# Binding an Arginine-Rich Face of the Sigma Factor SigJ

The most distinctive residue of this site is a lone aspartate, the only acid in a patch that also holds five arginines and a lysine. The patch belongs to SigJ, an ECF sigma factor from Streptomyces; sigma factors direct RNA polymerase to promoters. It is built from helices and the loops between them, and small and greasy side chains fill the space among the charges.

The binder is an antibody Fv, with a heavy chain (HC) and a light chain (LC). Structures and binding effects alike are predictions, computed from modelled interfaces, and nothing here has been measured.

Target, SigJ: MSKVEEFEELRPLLFSIAYRILGSVGEAEDAVQETWLRFDTSATRPVSAKGFLSATVTRIAIDVLRSARVRREKYVGPCCPSRS

Starting antibody: VH: EVQLQESGPSLVKPSQTLSLTCSVTGDSVTDEAWSWIRKFPGNKLEYMGYIDPLGNTFYHPSLKSRISITRDTSKNQHYLQLSSVTTEDTATYYCANILGDYWGEGTLVTVSA VL: DIVLTQSPATLSVTPGDSVSLSCRASQSVYDELHWYQQKSHESPRLLIKYASTLESGIPSRFSGSGSGTDFTLSINSVETEDFGMYFCQQGYGDLTTFGGGTKLEIK

Co-folded model of the target and the binder:
Amino acid sequence: MSKVEEFEELRPLLFSIAYRILGSVGEAEDAVQETWLRFDTSATRPVSAKGFLSATVTRIAIDVLRSARVRREKYVGPCCPSRS
Amino acid sequence: EVQLQESGPSLVKPSQTLSLTCSVTGDSVTDEAWSWIRKFPGNKLEYMGYIDPLGNTFYHPSLKSRISITRDTSKNQHYLQLSSVTTEDTATYYCANILGDYWGEGTLVTVSA
Amino acid sequence: DIVLTQSPATLSVTPGDSVSLSCRASQSVYDELHWYQQKSHESPRLLIKYASTLESGIPSRFSGSGSGTDFTLSINSVETEDFGMYFCQQGYGDLTTFGGGTKLEIK
């Protein structure tokens, strides 16, 4: 079975995982796409594609969620007044 | 702020089942993937497995016949069961999220006759 | 299994020294390599994710580099709070594994 065929069989699962974490169709699709890129660029196949892909999409989705939260928390008050 | 706390017995007899609970408290991080990791005497870490947001589990192959990770989302808890323990299962057991940025404090479990 | 070999096993330094810790993978893990610190009586703490990304809240004296099979954790100007164990972890294989650790201790 090719990498593409293997991935496409698992895509609905991967989307479900990402959507459960992110709650956004667009962000979940982005996470699934990033998961594909990591799978496709691999020189070797994992022993369990389901295990690798599920772990990968979960890590990506949670990392996205955490990064967005960090950006909002670091975006403190307005910058200094304009210069003359 | 998410906090994880392991609980369970600190002493288990050989051939029994080790059972641990991880309680998650703090903000609304309830649909993560949850892992169990153990540290043996001598500082060797072993990733035991995880449960994902859909309830699917993945286990270390050497443990697959003895391990069970389950969860109760209404209690914000997940559980480790390891059956047929031996003295080689003596370790500090940690729960963590899959990214490894939240860890419990760890609990030492000694398996001794 | 993907084996991670950390070296040296022990590194004795004086505060203020700059150090590098090595992690070598038995096969390519691309950038799926993460670094943890564990001090005595504490839980592991994530320092570096994806080989080189500093985790939020970690001091900038820590940095990571490498890809594929050879990775390095660097500490610029070691402080007394930095002594303890350092582990690498790969998240690429279908089975996550840890290195054996490097102990950073005071000379």

Numbering runs sequentially along each chain, so it may differ from standard antibody schemes. The lone acid is target D63, and the arginines are R20, R38, R59, R66 and R69. The starting antibody is the first incumbent. Each trial edits the incumbent, and an edit is carried forward only if the new design ranks higher.

## Trial 1: HC Y50W, HC P53Y and LC E32Q

Two edits fall in CDR-H2 (Y50W and P53Y) and one in CDR-L1 (E32Q). Together they are expected to hurt binding, so the incumbent stays. In the incumbent, the HC Y50 side chain packs against target A55 and hydrogen-bonds to its backbone, HC P53 rests on R20 and I21, and LC E32 forms a salt bridge with R38. None of the three replacements settles into a reliable position in the model. E32Q does remove a negative charge facing an arginine, which may contribute, but the trial cannot divide the blame.

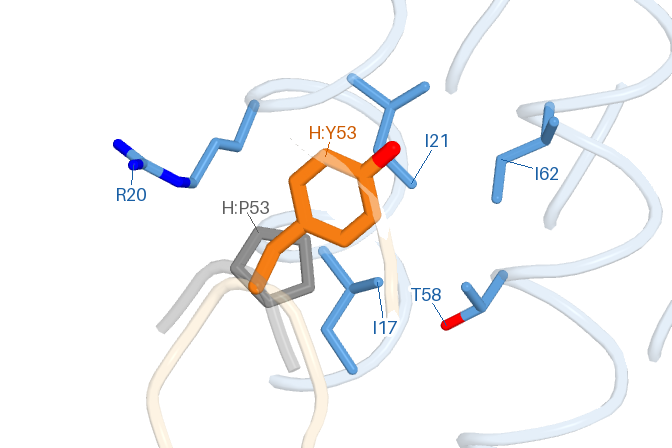
HC P53Y near target residues I17, R20, I21, T58 and I62, with the old side chain in gray, the new one in orange and the target in blue. The close-ups each come from a single predicted structure, whose polar contacts are dashed; the text goes by what most predictions agree on, which may be fewer bonds.

## Trial 2: HC T30A

This CDR-H1 edit trims a small polar residue to a smaller one. It makes essentially no difference in the calculation, and the incumbent stays. T30 has no lasting contact with the target, and A30 only grazes R20. Elsewhere, HC Y102 picks up a hydrogen bond to R66. With so little at stake at position 30, a flat result is unsurprising.

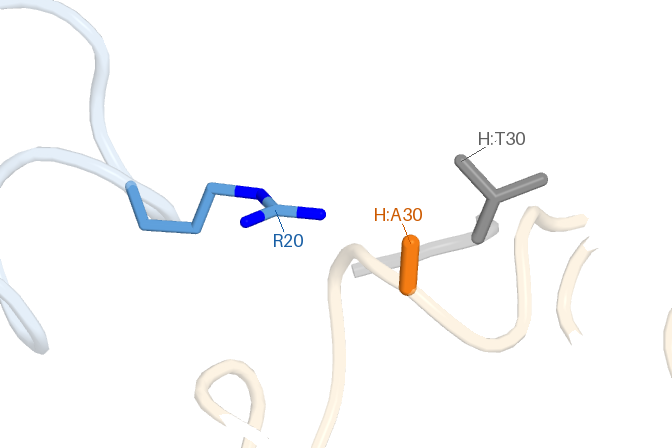
HC T30A beside target R20.

## Trial 3: HC L99G

The edit strips the side chain from a CDR-H3 leucine. It is computed to be strongly unfavorable, and the incumbent stays. L99 lies against R59, I62 and D63, touching both the lone acid and its greasy neighbor. Glycine has no side chain to replace that surface, and its modelled placement is uncertain. Lost hydrophobic contact is the likely reason.

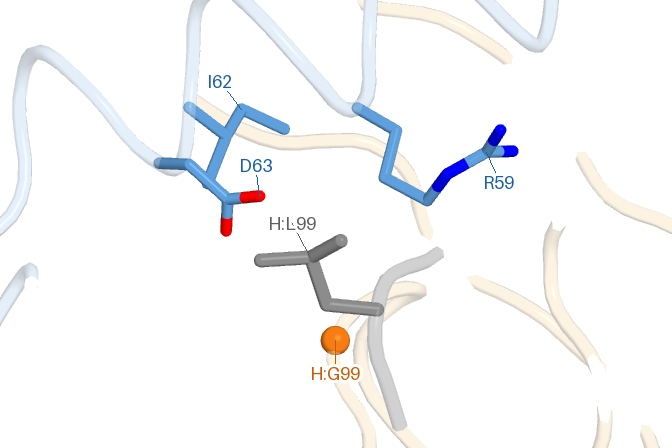
HC L99G facing target R59, I62 and D63.

## Trial 4: HC A33V

Here a CDR-H1 alanine gains two methyl groups. The edited design ranks far lower than the incumbent, which is kept. A33 makes only slight contact with T58 and I62, so lost contact cannot account for so large a drop. The model gives V33 no dependable position either. Too little room for the added bulk is a reasonable inference, not something the contacts show.

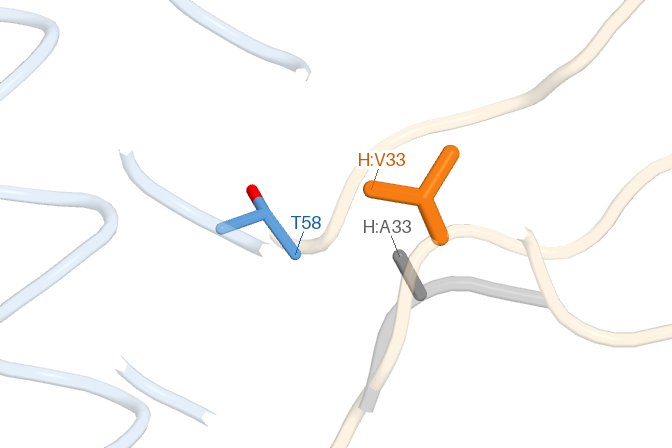
HC A33V next to target T58.

## Trial 5: HC V29Y and LC Y50Q

One edit enlarges a CDR-H1 residue, and the other replaces a CDR-L2 tyrosine with glutamine. The pair is neither favored nor disfavored by the calculation, and the incumbent stays. Position 29 has no steady target contact before or after. LC Y50 brushes R38, R59 and D63, while Q50 brushes only D63. LC Y92 gains a hydrogen bond to the backbone of R38, and HC E32 loses its packing on I62. These small shifts may offset one another.

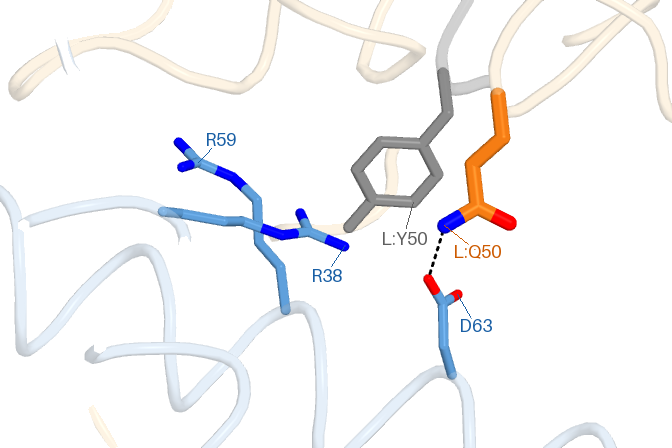
LC Y50Q near target R38, R59 and D63.

## Trial 6: HC L54I

The edit swaps one greasy CDR-H2 side chain for another of the same size but different shape. It ranks level with the incumbent, which remains in place. L54 packs on S16 and I17, whereas I54 leans on R20 instead. Several neighbors also lose contacts: HC Y50 its hydrogen bond to the backbone of A55, HC F58 its packing on G51, and HC I98 its packing on T58. The contacts do not explain why those losses cost nothing, though the position does stay hydrophobic.

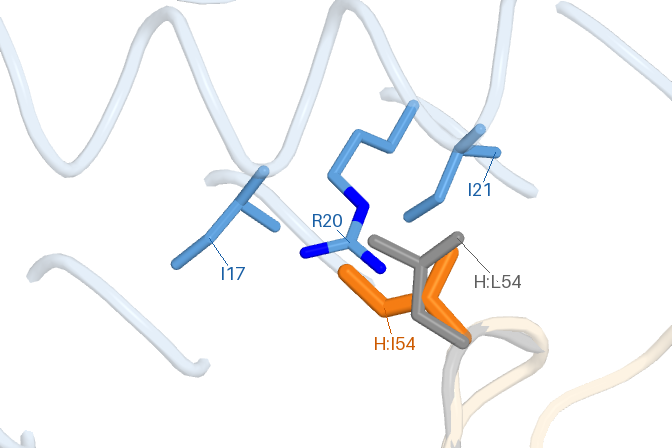
HC L54I near target R20, I17 and I21, with the old binder laid onto the new pose.

## Trial 7: LC E32L

This CDR-L1 edit exchanges an acid for a greasy side chain. It underperforms the incumbent in silico, so E32 is retained. E32 forms a salt bridge with R38. Leucine carries no charge to offer that arginine, and it has no trustworthy placement in the model. Because this is a single edit, the loss belongs to position 32 itself, and the missing negative charge is the simplest explanation.

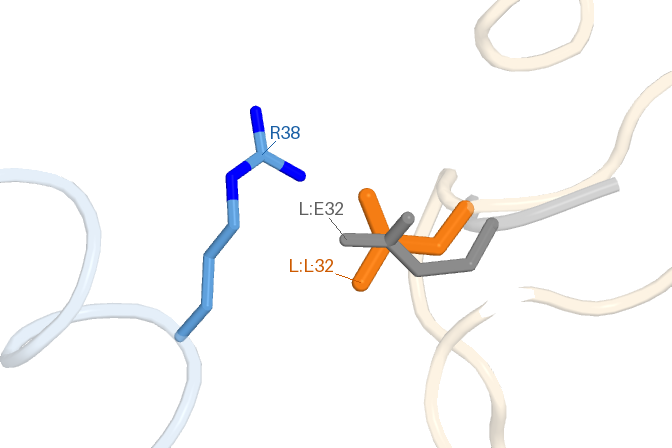
LC E32L opposite target R38.

## Trial 8: HC D31E, HC Y50V and HC L54N

The first edit is in CDR-H1 and the other two are in CDR-H2. The combination is disfavored by the calculation, and the incumbent stays. D31 makes only passing contact with I21, Y50 packs on A55 and hydrogen-bonds to its backbone, and L54 covers S16 and I17. All three new side chains are placed without confidence. Y50V gives up an aromatic ring and L54N puts a polar group among greasy contacts; either could hurt, but they are not separated here.

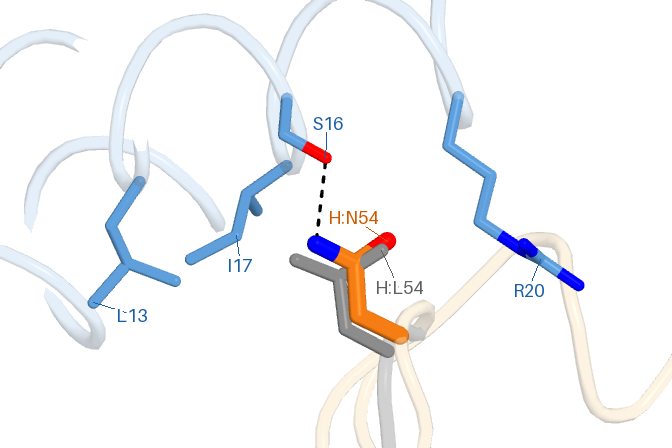
HC L54N around target L13, S16, I17 and R20.

## Trial 9: HC T30A, HC F58Y and LC G91A

These edits sit in CDR-H1, CDR-H2 and CDR-L3. Together they are expected to help, and the design carrying all three becomes the incumbent. HC F58 packs on G51 and S54; Y58 keeps the S54 contact and adds a hydrogen bond to that serine. The backbone at HC A30 now hydrogen-bonds to R20, and the backbone at LC A91 does the same to R59, where G91 made only light contact. T30A was neutral alone in the starting design, but how the gain divides among the three is unknown. The hydroxyl added by F58Y, which suits a polar serine, is one plausible contributor.

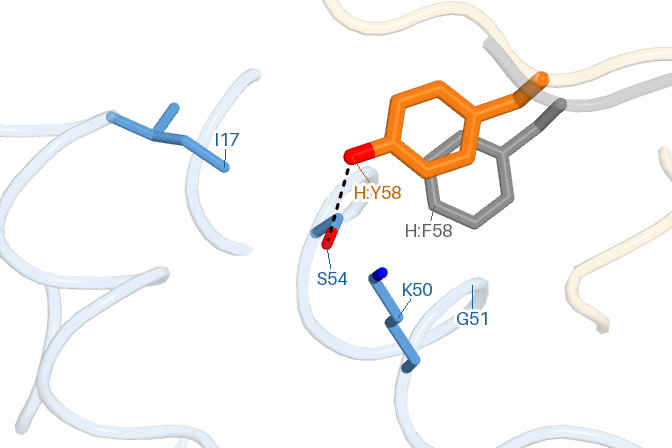
HC F58Y near target I17, K50, G51 and S54.

## Trial 10: LC E32R and LC Y92G

One edit reverses a charge in CDR-L1, and the other removes a tyrosine side chain from CDR-L3. The pair is computed to be highly unfavorable, and the incumbent stays. E32 forms a salt bridge with R38. Y92 packs on S42 and F52, and its side chain hydrogen-bonds to S42 and to the backbone of T44. Neither replacement has a convincing pose. Arginine facing arginine should repel, and glycine cannot replace the tyrosine's contacts, but the trial does not show which matters more.

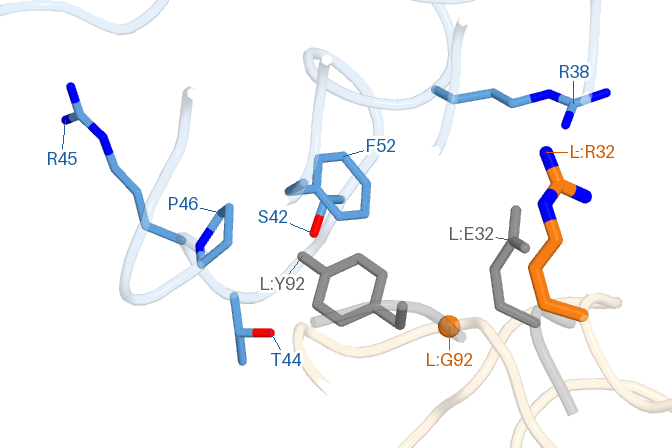
LC Y92G and LC E32R near target R38, S42, T44, R45, P46 and F52.

## Trial 11: LC A91V

The edit enlarges the CDR-L3 alanine. The result ranks lower than the incumbent, so A91 remains. On contacts alone this is puzzling: V91 keeps the backbone hydrogen bond to R59 and adds packing on the same arginine. The listed interactions therefore do not explain the loss. The extra bulk may carry a cost that contacts do not reveal.

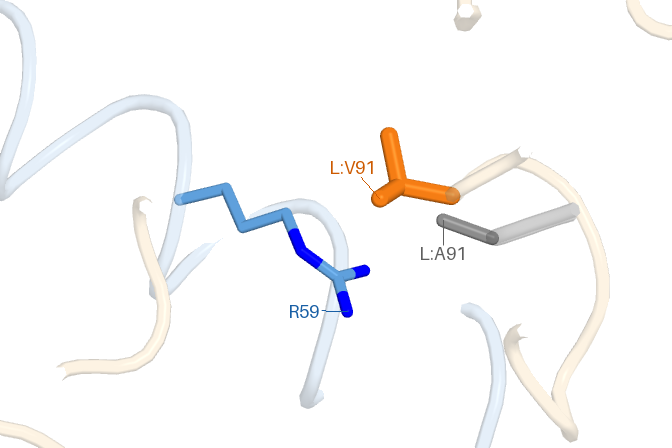
LC A91V beside target R59.

## Trial 12: HC E32W

A CDR-H1 acid becomes the largest aromatic residue. The edit is expected to hurt, and the incumbent stays. E32 packs on I62 and forms a salt bridge with R66. W32 gives up the salt bridge but spreads over I62, L65 and R66. More surface contact does not bring a better ranking, and one possible reason is that such a large side chain fits poorly here.

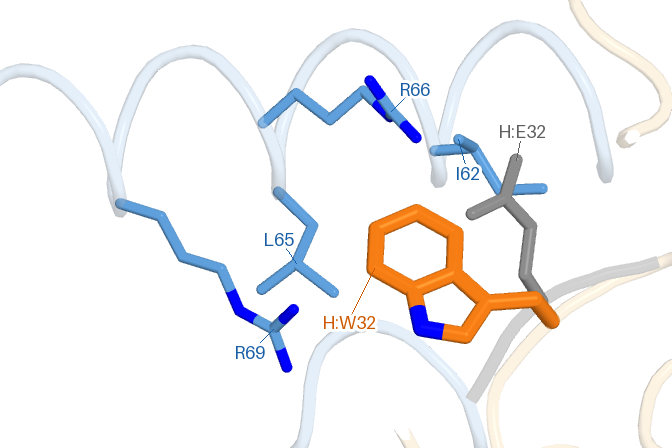
HC E32W near target I62, L65, R66 and R69.

## Trial 13: HC E32G

The same CDR-H1 acid is now reduced to glycine. The edit outperforms the incumbent in silico and is carried forward. This is instructive, because G32 has no steady contact with the target: the packing on I62 and the salt bridge with R66 are both gone. LC D31 gains a salt bridge with R38, but LC A91 loses its backbone hydrogen bond to R59, and LC Y92 loses its hydrogen bond to S42 and its packing on F52. The contacts do not account for the gain. They do suggest that the E32 salt bridge was dispensable, so its loss is a poor explanation for the tryptophan result.

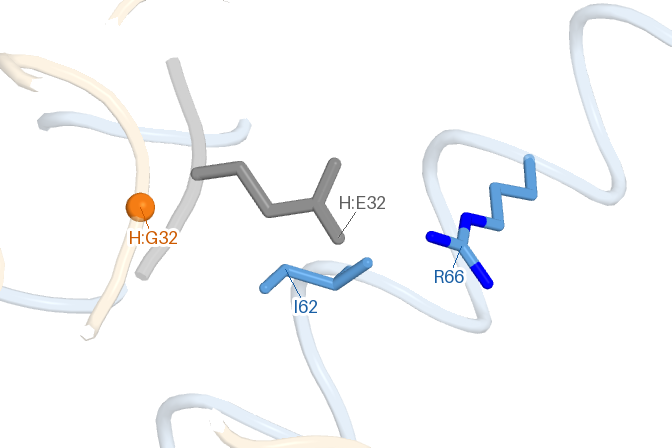
HC E32G near target I62 and R66.

## Trial 14: HC Y50F

This CDR-H2 edit removes only a hydroxyl group. It is favored by the calculation, and F50 enters the incumbent. Y50 packs on A55, and its side chain hydrogen-bonds to the backbones of G51 and A55. F50 gives up those hydrogen bonds and packs on both residues. LC Y92 also gains a hydrogen bond to S42 and a backbone hydrogen bond to R45. A plausible reading is that the aromatic ring matters more here than the hydroxyl.

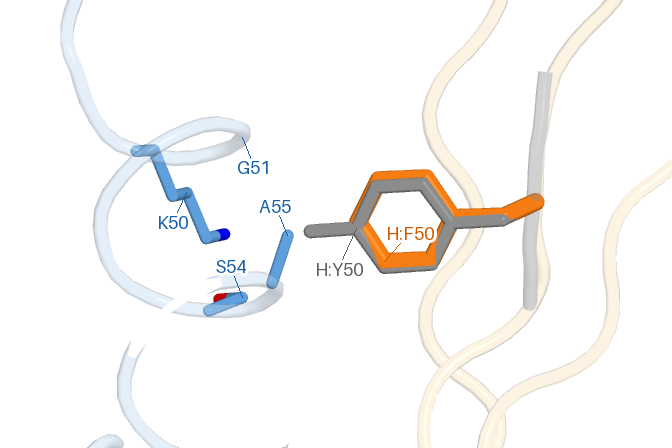
HC Y50F near target K50, G51, S54 and A55.

## Trial 15: HC D31F, HC I98E and HC L99V

One edit is in CDR-H1 and two are neighbors in CDR-H3. The trio ranks far below the incumbent, which stays. D31 forms a salt bridge with R20, while F31 only packs on it, and HC R71 now brings a like charge close to the same arginine. E98 gains a salt bridge with R59 but loses I98's packing on A55 and its backbone hydrogen bond to R59. V99 keeps I62 but not R59. LC Y30 gains a hydrogen bond to the backbone of A43, while HC A33 and HC P53 lose contact with T58 and LC Y92 loses its backbone hydrogen bond to R45. Reduced greasy contact in CDR-H3 may contribute, but no single edit can be blamed.

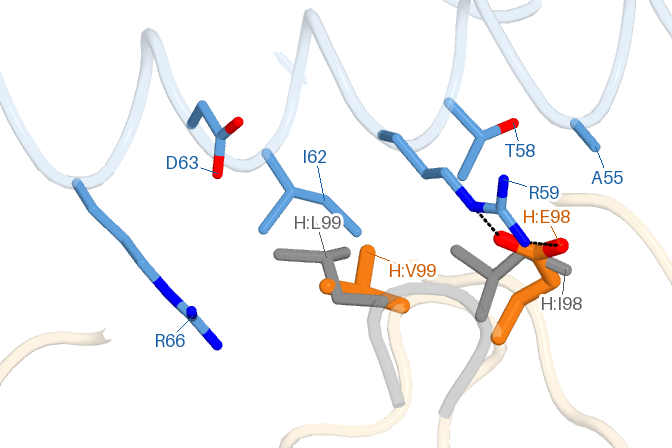
HC I98E and HC L99V near target A55, T58, R59, I62, D63 and R66.

## Trial 16: HC L99N and LC D31S

The first edit makes a CDR-H3 leucine polar, and the second removes a charge from CDR-L1. The pair underperforms the incumbent, which is kept. N99 still packs on R59 and I62, and its side chain adds hydrogen bonds to D63 and to the backbone of R59. LC D31 makes faint contact with R38, and S31 makes none that lasts. There are gains elsewhere, including a hydrogen bond from LC Y50 to D63, and losses, including HC D52's packing on I17. New hydrogen bonds evidently do not guarantee a better prediction; a polar group beside I62 may be a poor trade for leucine.

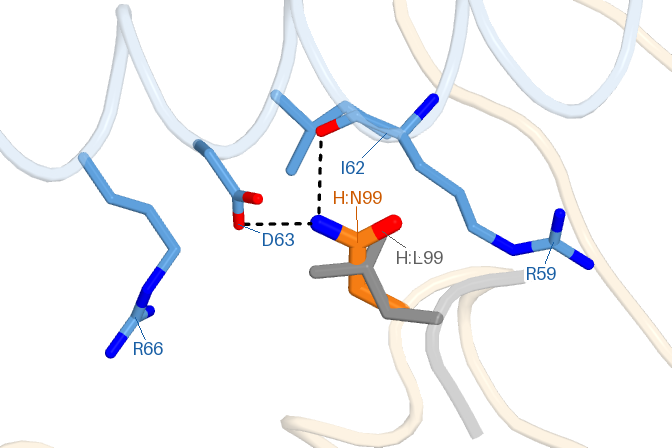
HC L99N near target R59, I62, D63 and R66.

## Trial 17: HC D101E

The edit lengthens a CDR-H3 acid by one carbon and keeps its charge. It is computed to be far worse than the incumbent, and D101 stays. Both versions form the salt bridge with R66, so charge is not the difference. LC Y50, A91 and D94 gain packing, while HC A33 and P53 lose contact with T58 and HC D52 loses I17. The longer side chain may disturb the surrounding fit, though the contacts do not explain so large a drop.

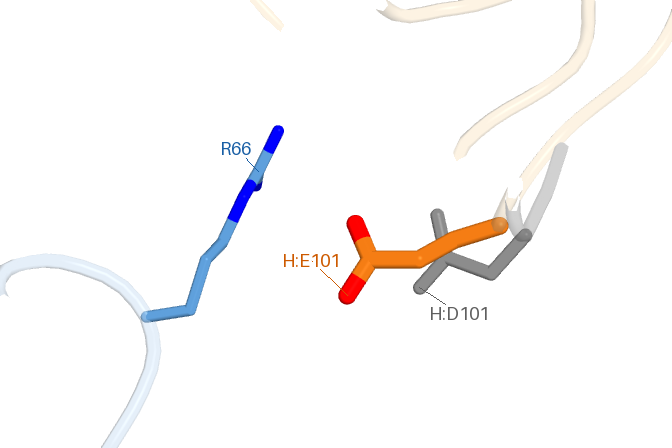
HC D101E at target R66, with the old binder laid onto the new pose.

## Trial 18: HC V29I and HC I98F

One edit slightly enlarges a CDR-H1 residue, and the other puts an aromatic ring in CDR-H3. Together they rank higher than the incumbent and replace it. Position 29 still has no steady target contact. I98 packs on A55 and R59 and makes a backbone hydrogen bond to R59; F98 loses that bond but packs on A55, T58, R59 and I62. HC L99 gains R66 and LC Y50 gains R59, while HC R71 again sits near R20. The broader hydrophobic contact of F98 is a likely contributor, though V29I was not tested separately.

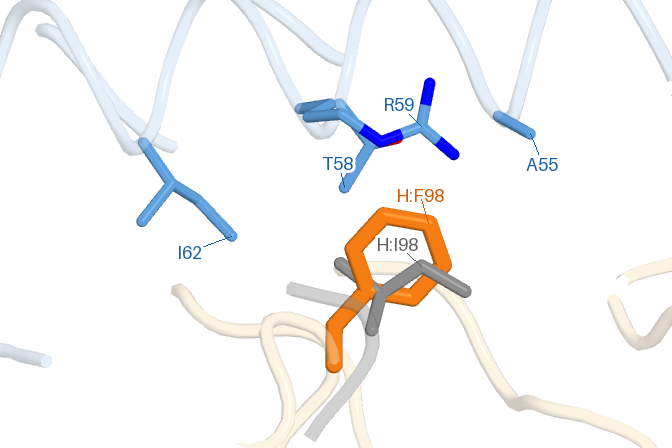
HC I98F near target A55, T58, R59 and I62.

## The overall best design

The last incumbent is the overall best, and it is predicted to be far better than the starting antibody. It carries HC V29I, T30A, E32G, Y50F, F58Y and I98F, together with LC G91A.

Final antibody: VH: EVQLQESGPSLVKPSQTLSLTCSVTGDSIADGAWSWIRKFPGNKLEYMGFIDPLGNTYYHPSLKSRISITRDTSKNQHYLQLSSVTTEDTATYYCANFLGDYWGEGTLVTVSA VL: DIVLTQSPATLSVTPGDSVSLSCRASQSVYDELHWYQQKSHESPRLLIKYASTLESGIPSRFSGSGSGTDFTLSINSVETEDFGMYFCQQAYGDLTTFGGGTKLEIK

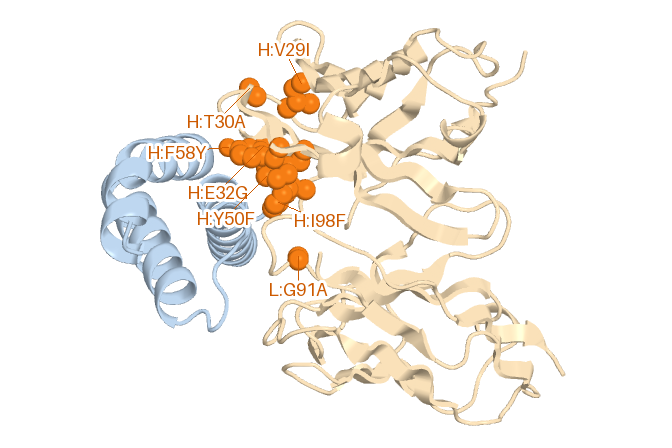
The whole final complex, with the target in pale blue, the binder in pale orange and the side chains that differ from the start as orange spheres.

## What this target wants from a binder

The predictions favor a greasy center on the heavy chain. Leucine at HC 99 is the clearest case: glycine alone is far worse, and valine and asparagine appear only in losing combinations. Phenylalanine suits HC 50, and probably HC 98, where it arrived with V29I. HC 54 accepts leucine or isoleucine equally. Tyrosine at HC 58 came with a winning group and can reach S54.

Around that center, acids should meet the arginines, but only in the right places. LC E32 pairs with R38, and replacing it with leucine hurts. HC D101 pairs with R66, and even glutamate is much worse there. HC E32 also paired with R66, yet glycine is preferred. A salt bridge is worth keeping only where trials support it.

On the light chain, Y92 reaches S42 and F52, and its only replacement, glycine, sat in a losing pair. Y30 and D94 hydrogen-bond to the target's loop backbone; neither was varied, so their value is untested.

The predictions also advise against bulk at tight positions: valine at HC 33 or LC 91, and tryptophan at HC 32. Positive charge facing R38 is best avoided too, although that evidence comes from a double edit. Above all, counting contacts is not enough, since several edits gained interactions and still ranked lower.